Researcher: The target is a putative thiamine-phosphate diphosphorylase from Clostridia.

Target sequence: MINKMNCNNAAVAGNTGNLANSADVVRNENVVCNANIVCVTNRKLVKAYEENGSFLPFLEKIKAAAKKKPAFIILREKDLQPDDYKELAKKVFEICDGEKLSCVLHYFYREAIELGAKKIHLPLHILEDMTEDEKKCFDVIGVSTHSVEDARRAKELGASYITAGHVFATDCKKGLAPRGLQFLADVCDSVDIDVYAIGGISENNMKQCIGRGAKGVCMMSGFMR

Starting nanobody, numbered sequentially like the target: EVQLVESGGGLVQPGGSLRLSCAASGFTISDYHMSWVRQAPGKGLEWIGTIFDSGSTDYNPSLKSLVTISRDNSKNTLYLQMNSLRAEDTATYYCAAFDPEVYFEENYGPDYWGQGTTVTVSS

Backbone model:
Amino acid sequence: MINKMNCNNAAVAGNTGNLANSADVVRNENVVCNANIVCVTNRKLVKAYEENGSFLPFLEKIKAAAKKKPAFIILREKDLQPDDYKELAKKVFEICDGEKLSCVLHYFYREAIELGAKKIHLPLHILEDMTEDEKKCFDVIGVSTHSVEDARRAKELGASYITAGHVFATDCKKGLAPRGLQFLADVCDSVDIDVYAIGGISENNMKQCIGRGAKGVCMMSGFMR
Amino acid sequence: EVQLVESGGGLVQPGGSLRLSCAASGFTISDYHMSWVRQAPGKGLEWIGTIFDSGSTDYNPSLKSLVTISRDNSKNTLYLQMNSLRAEDTATYYCAAFDPEVYFEENYGPDYWGQGTTVTVSS
């Protein structure tokens, strides 16, 4: 469950000619802003999807996630066939447009180009292989990174933001060691683009990430369960 | 049918070197974080290191001077080079593949796990 976070009240910080109406709405709403949290999807965490294979429960989870007002959503479903991903992306765009939330597509950049999507998140090795014409199709390119070297290379290749991970240990078995908060700090110091911490993030540890220079954090299970 | 098959184990003298291989089929290793893990007789699992989908690496600090992880994406094969081997390096060595979306709250362990290859370091 994504708990209430402090968000930037820039609209409140600037008094307007309609402040009485805006102030009454703000004062009367318990608005929780998750502007430092990126939602990363995983349909396999949605129990009803796992039980019957229907995308409808997953789409309902995305709608619920969008109403929590995360910074944006990354539609990470890379084990789908490309055509299935493309059709799913159309439906997710409709939901996100209705909630005025950015949806960043993931991995399937050719399908994203066909859809006219302007925002993509990629593994670094895929960005390395894209042509300049393909990269120019996107206004926002996010890149997954796992070292300072990765972060610098991603910036060099035109990344708009990066993820840095995985930061914390989770309940997972041994075999993949966490990188820790010093790694996150080093990545944040190495580039001047937004860095989102990923891996083992919870409400209990996300402030540590922001304190080390991260713009925000990525969460999956807090949205998909 | 996904497979990870380790090879290159065997008997080696102290101070010797070995290169282990992990041949993958049914998936593309560059889409995953690939780790080497070992288990000495009667002991728990010990992480050796990981090559991330990006190609960058991270190592267990206690082993970093002894090991190098690499991959050949054209052969879909992961490698572990081990040098200056000691008796305490006797273990079964496994490769493992992890989804790069590192939210382990739902994923207990790797997506794929190899059968293991045994290294015996004996004087």
């Amino acid at each position: 469950m994504i708990n209430k976070m402090n968000c930037n009240n820039a609209a409140v910080a600037g008094n307007t000619g309609n402040l009485a109406n805006s102030a009454d709405v703000v004062r009367n709403e318990n608005v929780v802003c998750n502007a430092n949290i990126v939602c990363v999807t995983n349909r396999k965490l949605v129990k009803a999807y796992e039980e019957n294979g229907s995308f409808l429960p997953f789409l309902e989870k995305i709608k619920a996630a969008a109403k929590k007002k995360p910074a944006f959503i990354i539609l990470r479903e890379k084990d789908l066939q490309p055509d299935d991903y493309k059709e799913l992306a159309k439906k997710v765009f409709e939901i996100c447009d209705g909630e005025k939330l950015s949806c960043v597509l993931h991995y399937f950049y050719r399908e994203a180009i066909e859809l006219g999507a302007k925002k993509i998140h990629l593994p670094l090795h895929i960005l390395e292989d894209m042509t300049e014409d393909e990269k120019k199709c996107f206004d926002v390119i996010g890149v997954s990174t796992h070292s300072v070297e990765d972060a610098r290379r991603a910036k060099e290749l035109g990344a708009s933001y990066i993820t840095a991970g995985h930061v914390f240990a989770t309940d997972c078995k041994k075999g993949l060691a966490p990188r820790g908060l010093q790694f996150l700090a080093d990545v944040c110091d190495s580039v001047d683009i937004d860095v989102y911490a990923i891996g083992g993030i919870s409400e209990n540890n996300m402030k540590q990430c922001i304190g080390r220079g991260a713009k925000g954090v990525c969460m999956m299970s807090g949205f998909m369960r | 049918e996904v497979q990870l098959v380790e090879s290159g184990g065997g008997l080696v003298q102290p101070g010797g070197s070995l290169r282990l291989s992990c041949a993958a089929s049914g998936f593309t290793i560059s889409d995953y974080h690939m780790s080497w893990v070992r288990q000495a007789p009667g002991k728990g699992l010990e992480w050796i290191g990981t090559i991330f989908d990006s190609g960058s690496t991270d190592y267990n600090p206690s082993l970093k001077s002894l090991v190098t992880i690499s991959r050949d994406n054209s052969k879909n094969t992961l490698y572990l080079q081990m040098n200056s081997l000691r008796a305490e390096d006797t273990a079964t060595y496994y490769c493992a593949a992890f989804d790069p979306e590192v939210y382990f709250e739902e994923n207990y362990g790797p997506d794929y796990w190899g059968q293991g290859t045994t290294v015996t370091v004996s004087s």

Modeller: All structures and binding effects here are computational predictions, not experimental measurements.

Researcher: What happens with F52M in CDR2 and E101K in CDR3?

Modeller: Predicted affinity is far lower, so the starting design remains the baseline. There, binder Phe52 rests against target His146 and Arg179, and binder Glu101 forms a salt bridge with target Arg76. Lysine could repel that arginine, but this candidate cannot be placed reliably, and neither substitution is isolated.

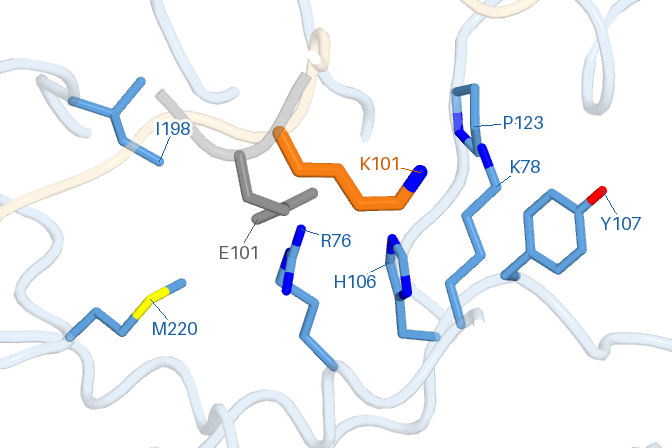
E101K near target Arg76, Lys78 and His106, with the old side chain gray, the new one orange and target residues blue. Only one of the repeated predictions is pictured each time, with dashes for its possible hydrogen bonds; the discussion ignores those that don't recur across predictions.

Researcher: How about F52Y with P100A in CDR3?

Modeller: They are expected to enhance affinity, and both enter the baseline. Tyr52 keeps an aromatic ring against target His146 but loses Arg179. Ala100, like the proline, only brushes the target. Binder Asp53 gains a hydrogen bond to target His125, and binder Asp99 a salt bridge to target Lys78. Removing proline may let the loop settle, though either substitution could be responsible.

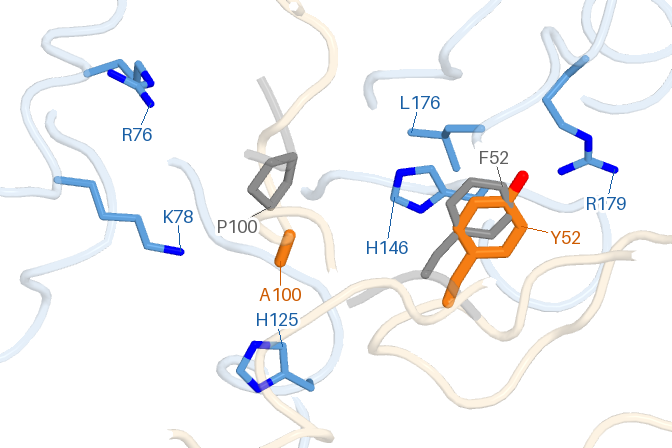
F52Y and P100A among target Arg76, Lys78, His146 and Arg179.

Researcher: What does S35A do in CDR1?

Modeller: It is predicted to weaken binding, so serine stays. Its hydroxyl forms a hydrogen bond with the backbone of target Gly175, which alanine only grazes. Losing that bond probably outweighs the polar contacts gained in CDR3.

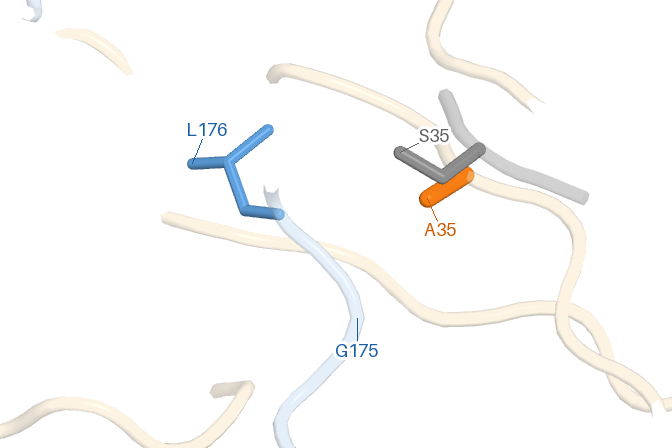
S35A beside target Gly175 and Leu176.

Researcher: And Y103F with F104L, both in CDR3?

Modeller: The pair is predicted to be neutral, leaving the baseline unchanged. Without its hydroxyl, residue 103 loses a hydrogen bond to target Ser144, but keeps Ile198 and picks up Met220. Leu104 meets target His166 instead of Arg76 and Met220. These exchanges may roughly cancel.

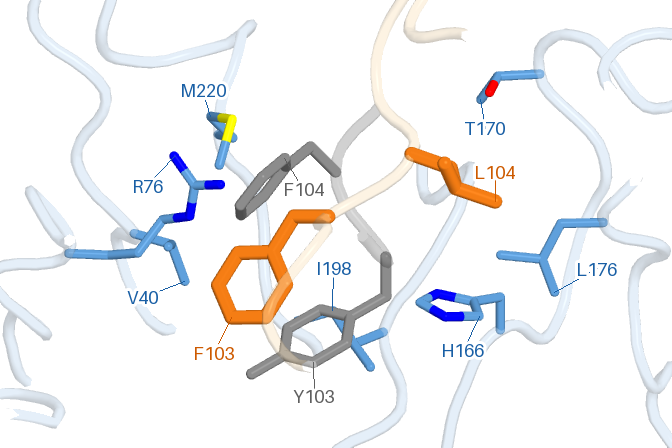
Y103F and F104L with target Arg76, His166, Ile198 and Met220.

Researcher: What about H33N in CDR1?

Modeller: Predicted affinity is about the same, and histidine is retained. Binder His33 lies against target His146 and forms a hydrogen bond with it, whereas the smaller asparagine scarcely reaches it. New hydrogen bonds elsewhere, including binder Ser56 to target Ser147, may compensate.

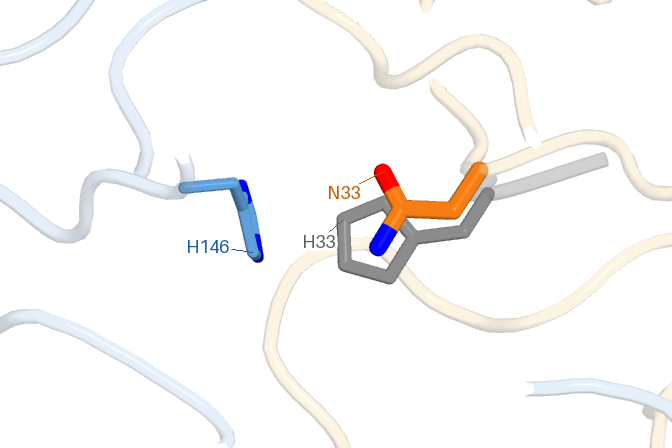
H33N next to target His146.

Researcher: Suppose Y103F is paired with V102S.

Modeller: That is predicted to strengthen binding and becomes the baseline. Residue 102 stays marginal, skimming target Arg76 instead of Leu176. Phe103 gives up the hydrogen bond to target Ser144, nestles among His146, Gly165, His166 and Ile198, and bonds backbone to backbone with Gly199. Binder Tyr52 also reaches target His166. The ring may fit better here, but Y103F also appears in a neutral pair, so it cannot take the credit alone.

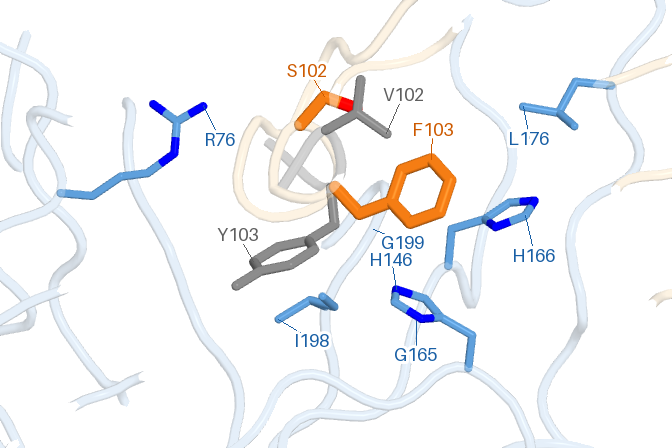
V102S and Y103F near target Arg76, His166, Ile198 and Gly199.

Researcher: How does Y32N in CDR1 fare?

Modeller: It is expected to leave affinity essentially unchanged and is not adopted. Neither residue engages the target consistently, which probably explains why the ring is dispensable.

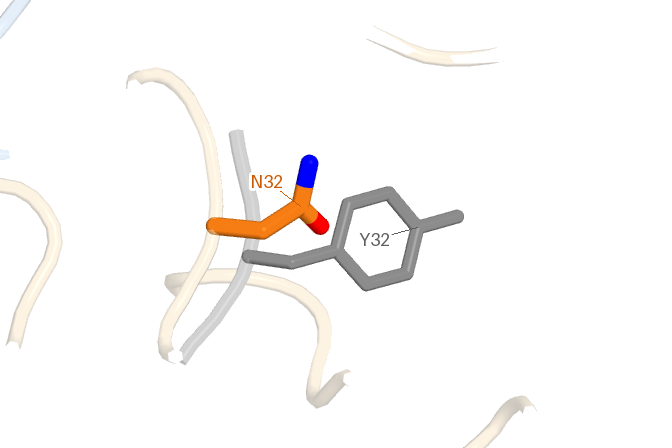
Y32N, with no target residue close enough to draw.

Researcher: What follows from Y52N and D53N in CDR2?

Modeller: They are expected to reduce affinity sharply, so the baseline holds. Binder Tyr52 leans on target His146 and His166, while binder Asp53 sits against target His125 and forms a hydrogen bond with it. Both asparagines make only glancing contact, and binder Ser56 loses its hydrogen bond to target Asp150. Removing the ring, the charge or both plausibly loosens this loop.

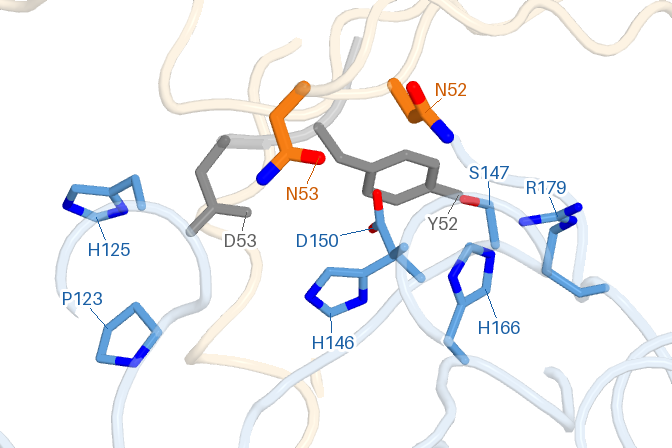
Y52N and D53N among target His125, His146, Asp150 and His166.

Researcher: And S102Q with G109W in CDR3?

Modeller: Predicted affinity hardly moves, and neither is kept. Gln102 brushes target Arg76 just as serine does, and residue 109 has no lasting target contact before or after. The added bulk seems to lie outside the main interface.

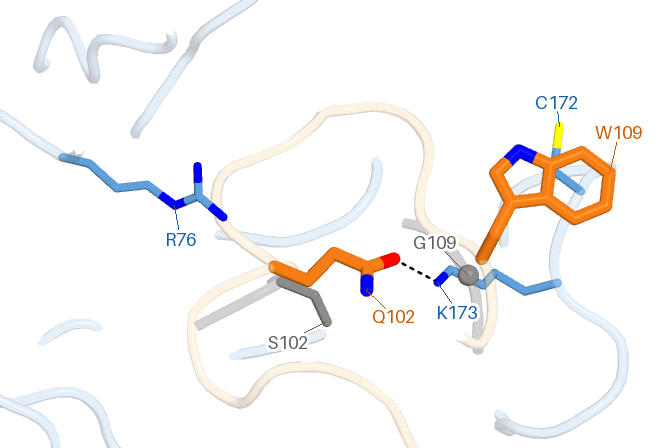
S102Q and G109W with target Arg76, Cys172 and Lys173.

Researcher: What about D53F with G109I?

Modeller: This candidate is predicted to be strongly deleterious and is dropped. Phe53 rests on target Leu124 and cannot make aspartate's hydrogen bond to His125. The bond from binder Ser56 to target Asp150 disappears again, suggesting that this patch prefers polar partners. Ile109 makes no steady contact, although replacing a flexible glycine could also strain CDR3.

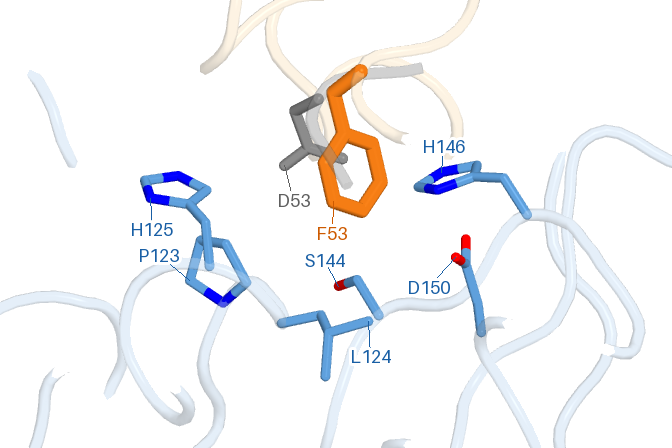
D53F near target Leu124, His125 and Asp150.

Researcher: How do T50L in CDR2 and Y108W in CDR3 compare with the baseline?

Modeller: They are predicted to weaken binding greatly, so neither carries forward. Leu50 presses on target Leu176, which threonine only grazes. Trp108 keeps tyrosine's contacts with target His166, Thr170, Leu176 and Gly199, but loses the hydrogen bonds to Thr170 and the Phe168 backbone. Binder Glu101 also loses its hydrogen bonds to target Arg76 and His106. Extra bulk at either position may disturb the fit.

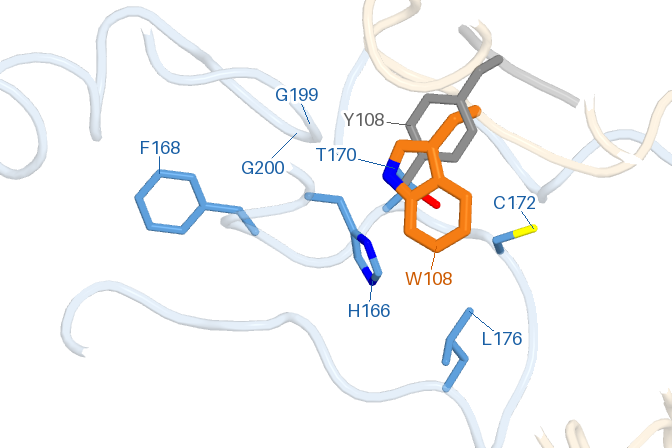
Y108W near target His166, Phe168, Thr170 and Leu176, with the old binder laid onto the new pose.

Researcher: What does Y108T do alone?

Modeller: Predicted affinity is higher, and Thr108 joins the baseline. It gives up tyrosine's packing and hydrogen bonds, only skimming target Thr170 and Lys174, so its own contacts do not explain the gain. The pose shifts: binder Trp47 trades target Leu176 for Cys172, and binder Phe103 gains target Val40 and Met220. A smaller residue may let the rest of the nanobody seat better.

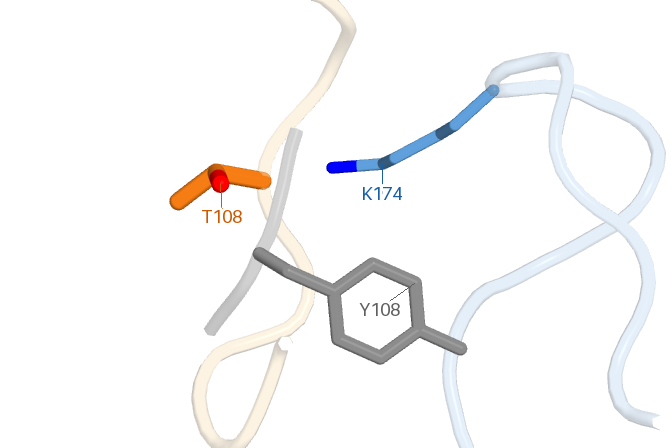
Y108T beside target Lys174, with the old binder laid onto the new pose.

Researcher: And H33L with G109Q?

Modeller: A large reduction in affinity is expected, so the baseline stands. Leu33 lies against target His146 as histidine does, and Gln109, like glycine, only brushes target Lys174. Those contacts explain little. Elsewhere, binder Asp53 comes close to the similarly charged target Asp150, and binder Ser54 leaves target Leu124. Either change might contribute, but neither can be traced to one substitution.

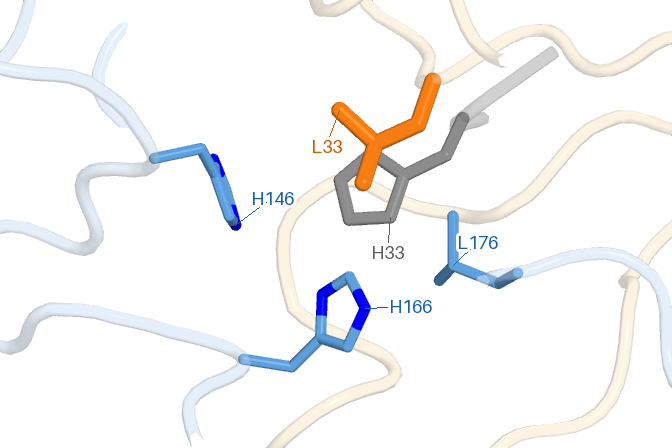
H33L with target His146, His166 and Leu176.

Researcher: What happens with D58I in CDR2 and F103D?

Modeller: Together they are predicted to be neutral and are not retained. Ile58 still touches target Arg179 but loses the salt bridge. In a shifted pose, Asp103 leaves target Val40 and Met220, keeps Ile198, and forms hydrogen bonds with His146 and the His166 backbone. The new polar contacts may offset the losses.

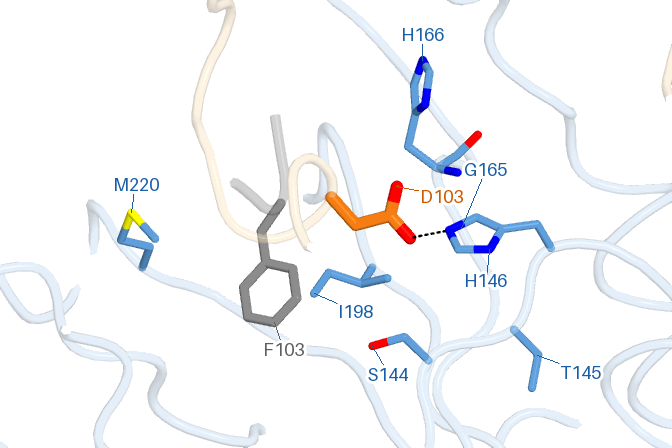
F103D among target His146, Gly165, His166 and Ile198.

Researcher: Which design comes out best overall?

Modeller: The one carrying F52Y, P100A, V102S, Y103F and Y108T. Its predicted affinity is far higher than the starting design's, and its interface is modelled with confidence.

Final sequence: EVQLVESGGGLVQPGGSLRLSCAASGFTISDYHMSWVRQAPGKGLEWIGTIYDSGSTDYNPSLKSLVTISRDNSKNTLYLQMNSLRAEDTATYYCAAFDAESFFEENTGPDYWGQGTTVTVSS

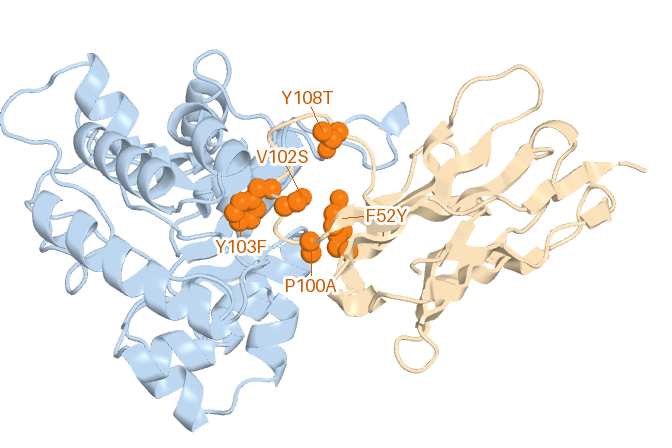
The final complex, with the target pale blue, the binder pale orange and side chains that differ from the start as orange spheres.

Researcher: What does this target want from a binder?

Modeller: In CDR1 and CDR2, the predictions favor a serine hydroxyl at binder position 35 for the target's Gly175 backbone, and an aromatic ring at 52 against target His146. Polar neighbours complete the patch: binder Asp53 meets target His125, and binder Ser54 and Ser56 bond to target Asp150. Binder position 33 accepts histidine or asparagine.

In CDR3, the favored design is acidic. Its Asp99 and Glu106 pair with target Lys78 and Arg225, its Glu101 bonds to target Arg76, His106 and Ser144, and its Glu105 to target Ser221. Its Phe98 and Phe104 cover target Leu176, while its Phe103 sits among target Val40, Ile198 and Met220, though aspartate is tolerated there alongside D58I. Small residues occupy binder positions 100, 102 and 108, with only Thr108 supported by a single substitution. Positions 32 and 109 offer little direct contact.

The predictions argue against removing the hydroxyl at binder position 35. With less certainty, because these substitutions come in pairs, they also discourage a positive charge at 101, losing the ring at 52, replacing Asp53, leucine at 33 or 50, tryptophan at 108, and isoleucine or glutamine at 109.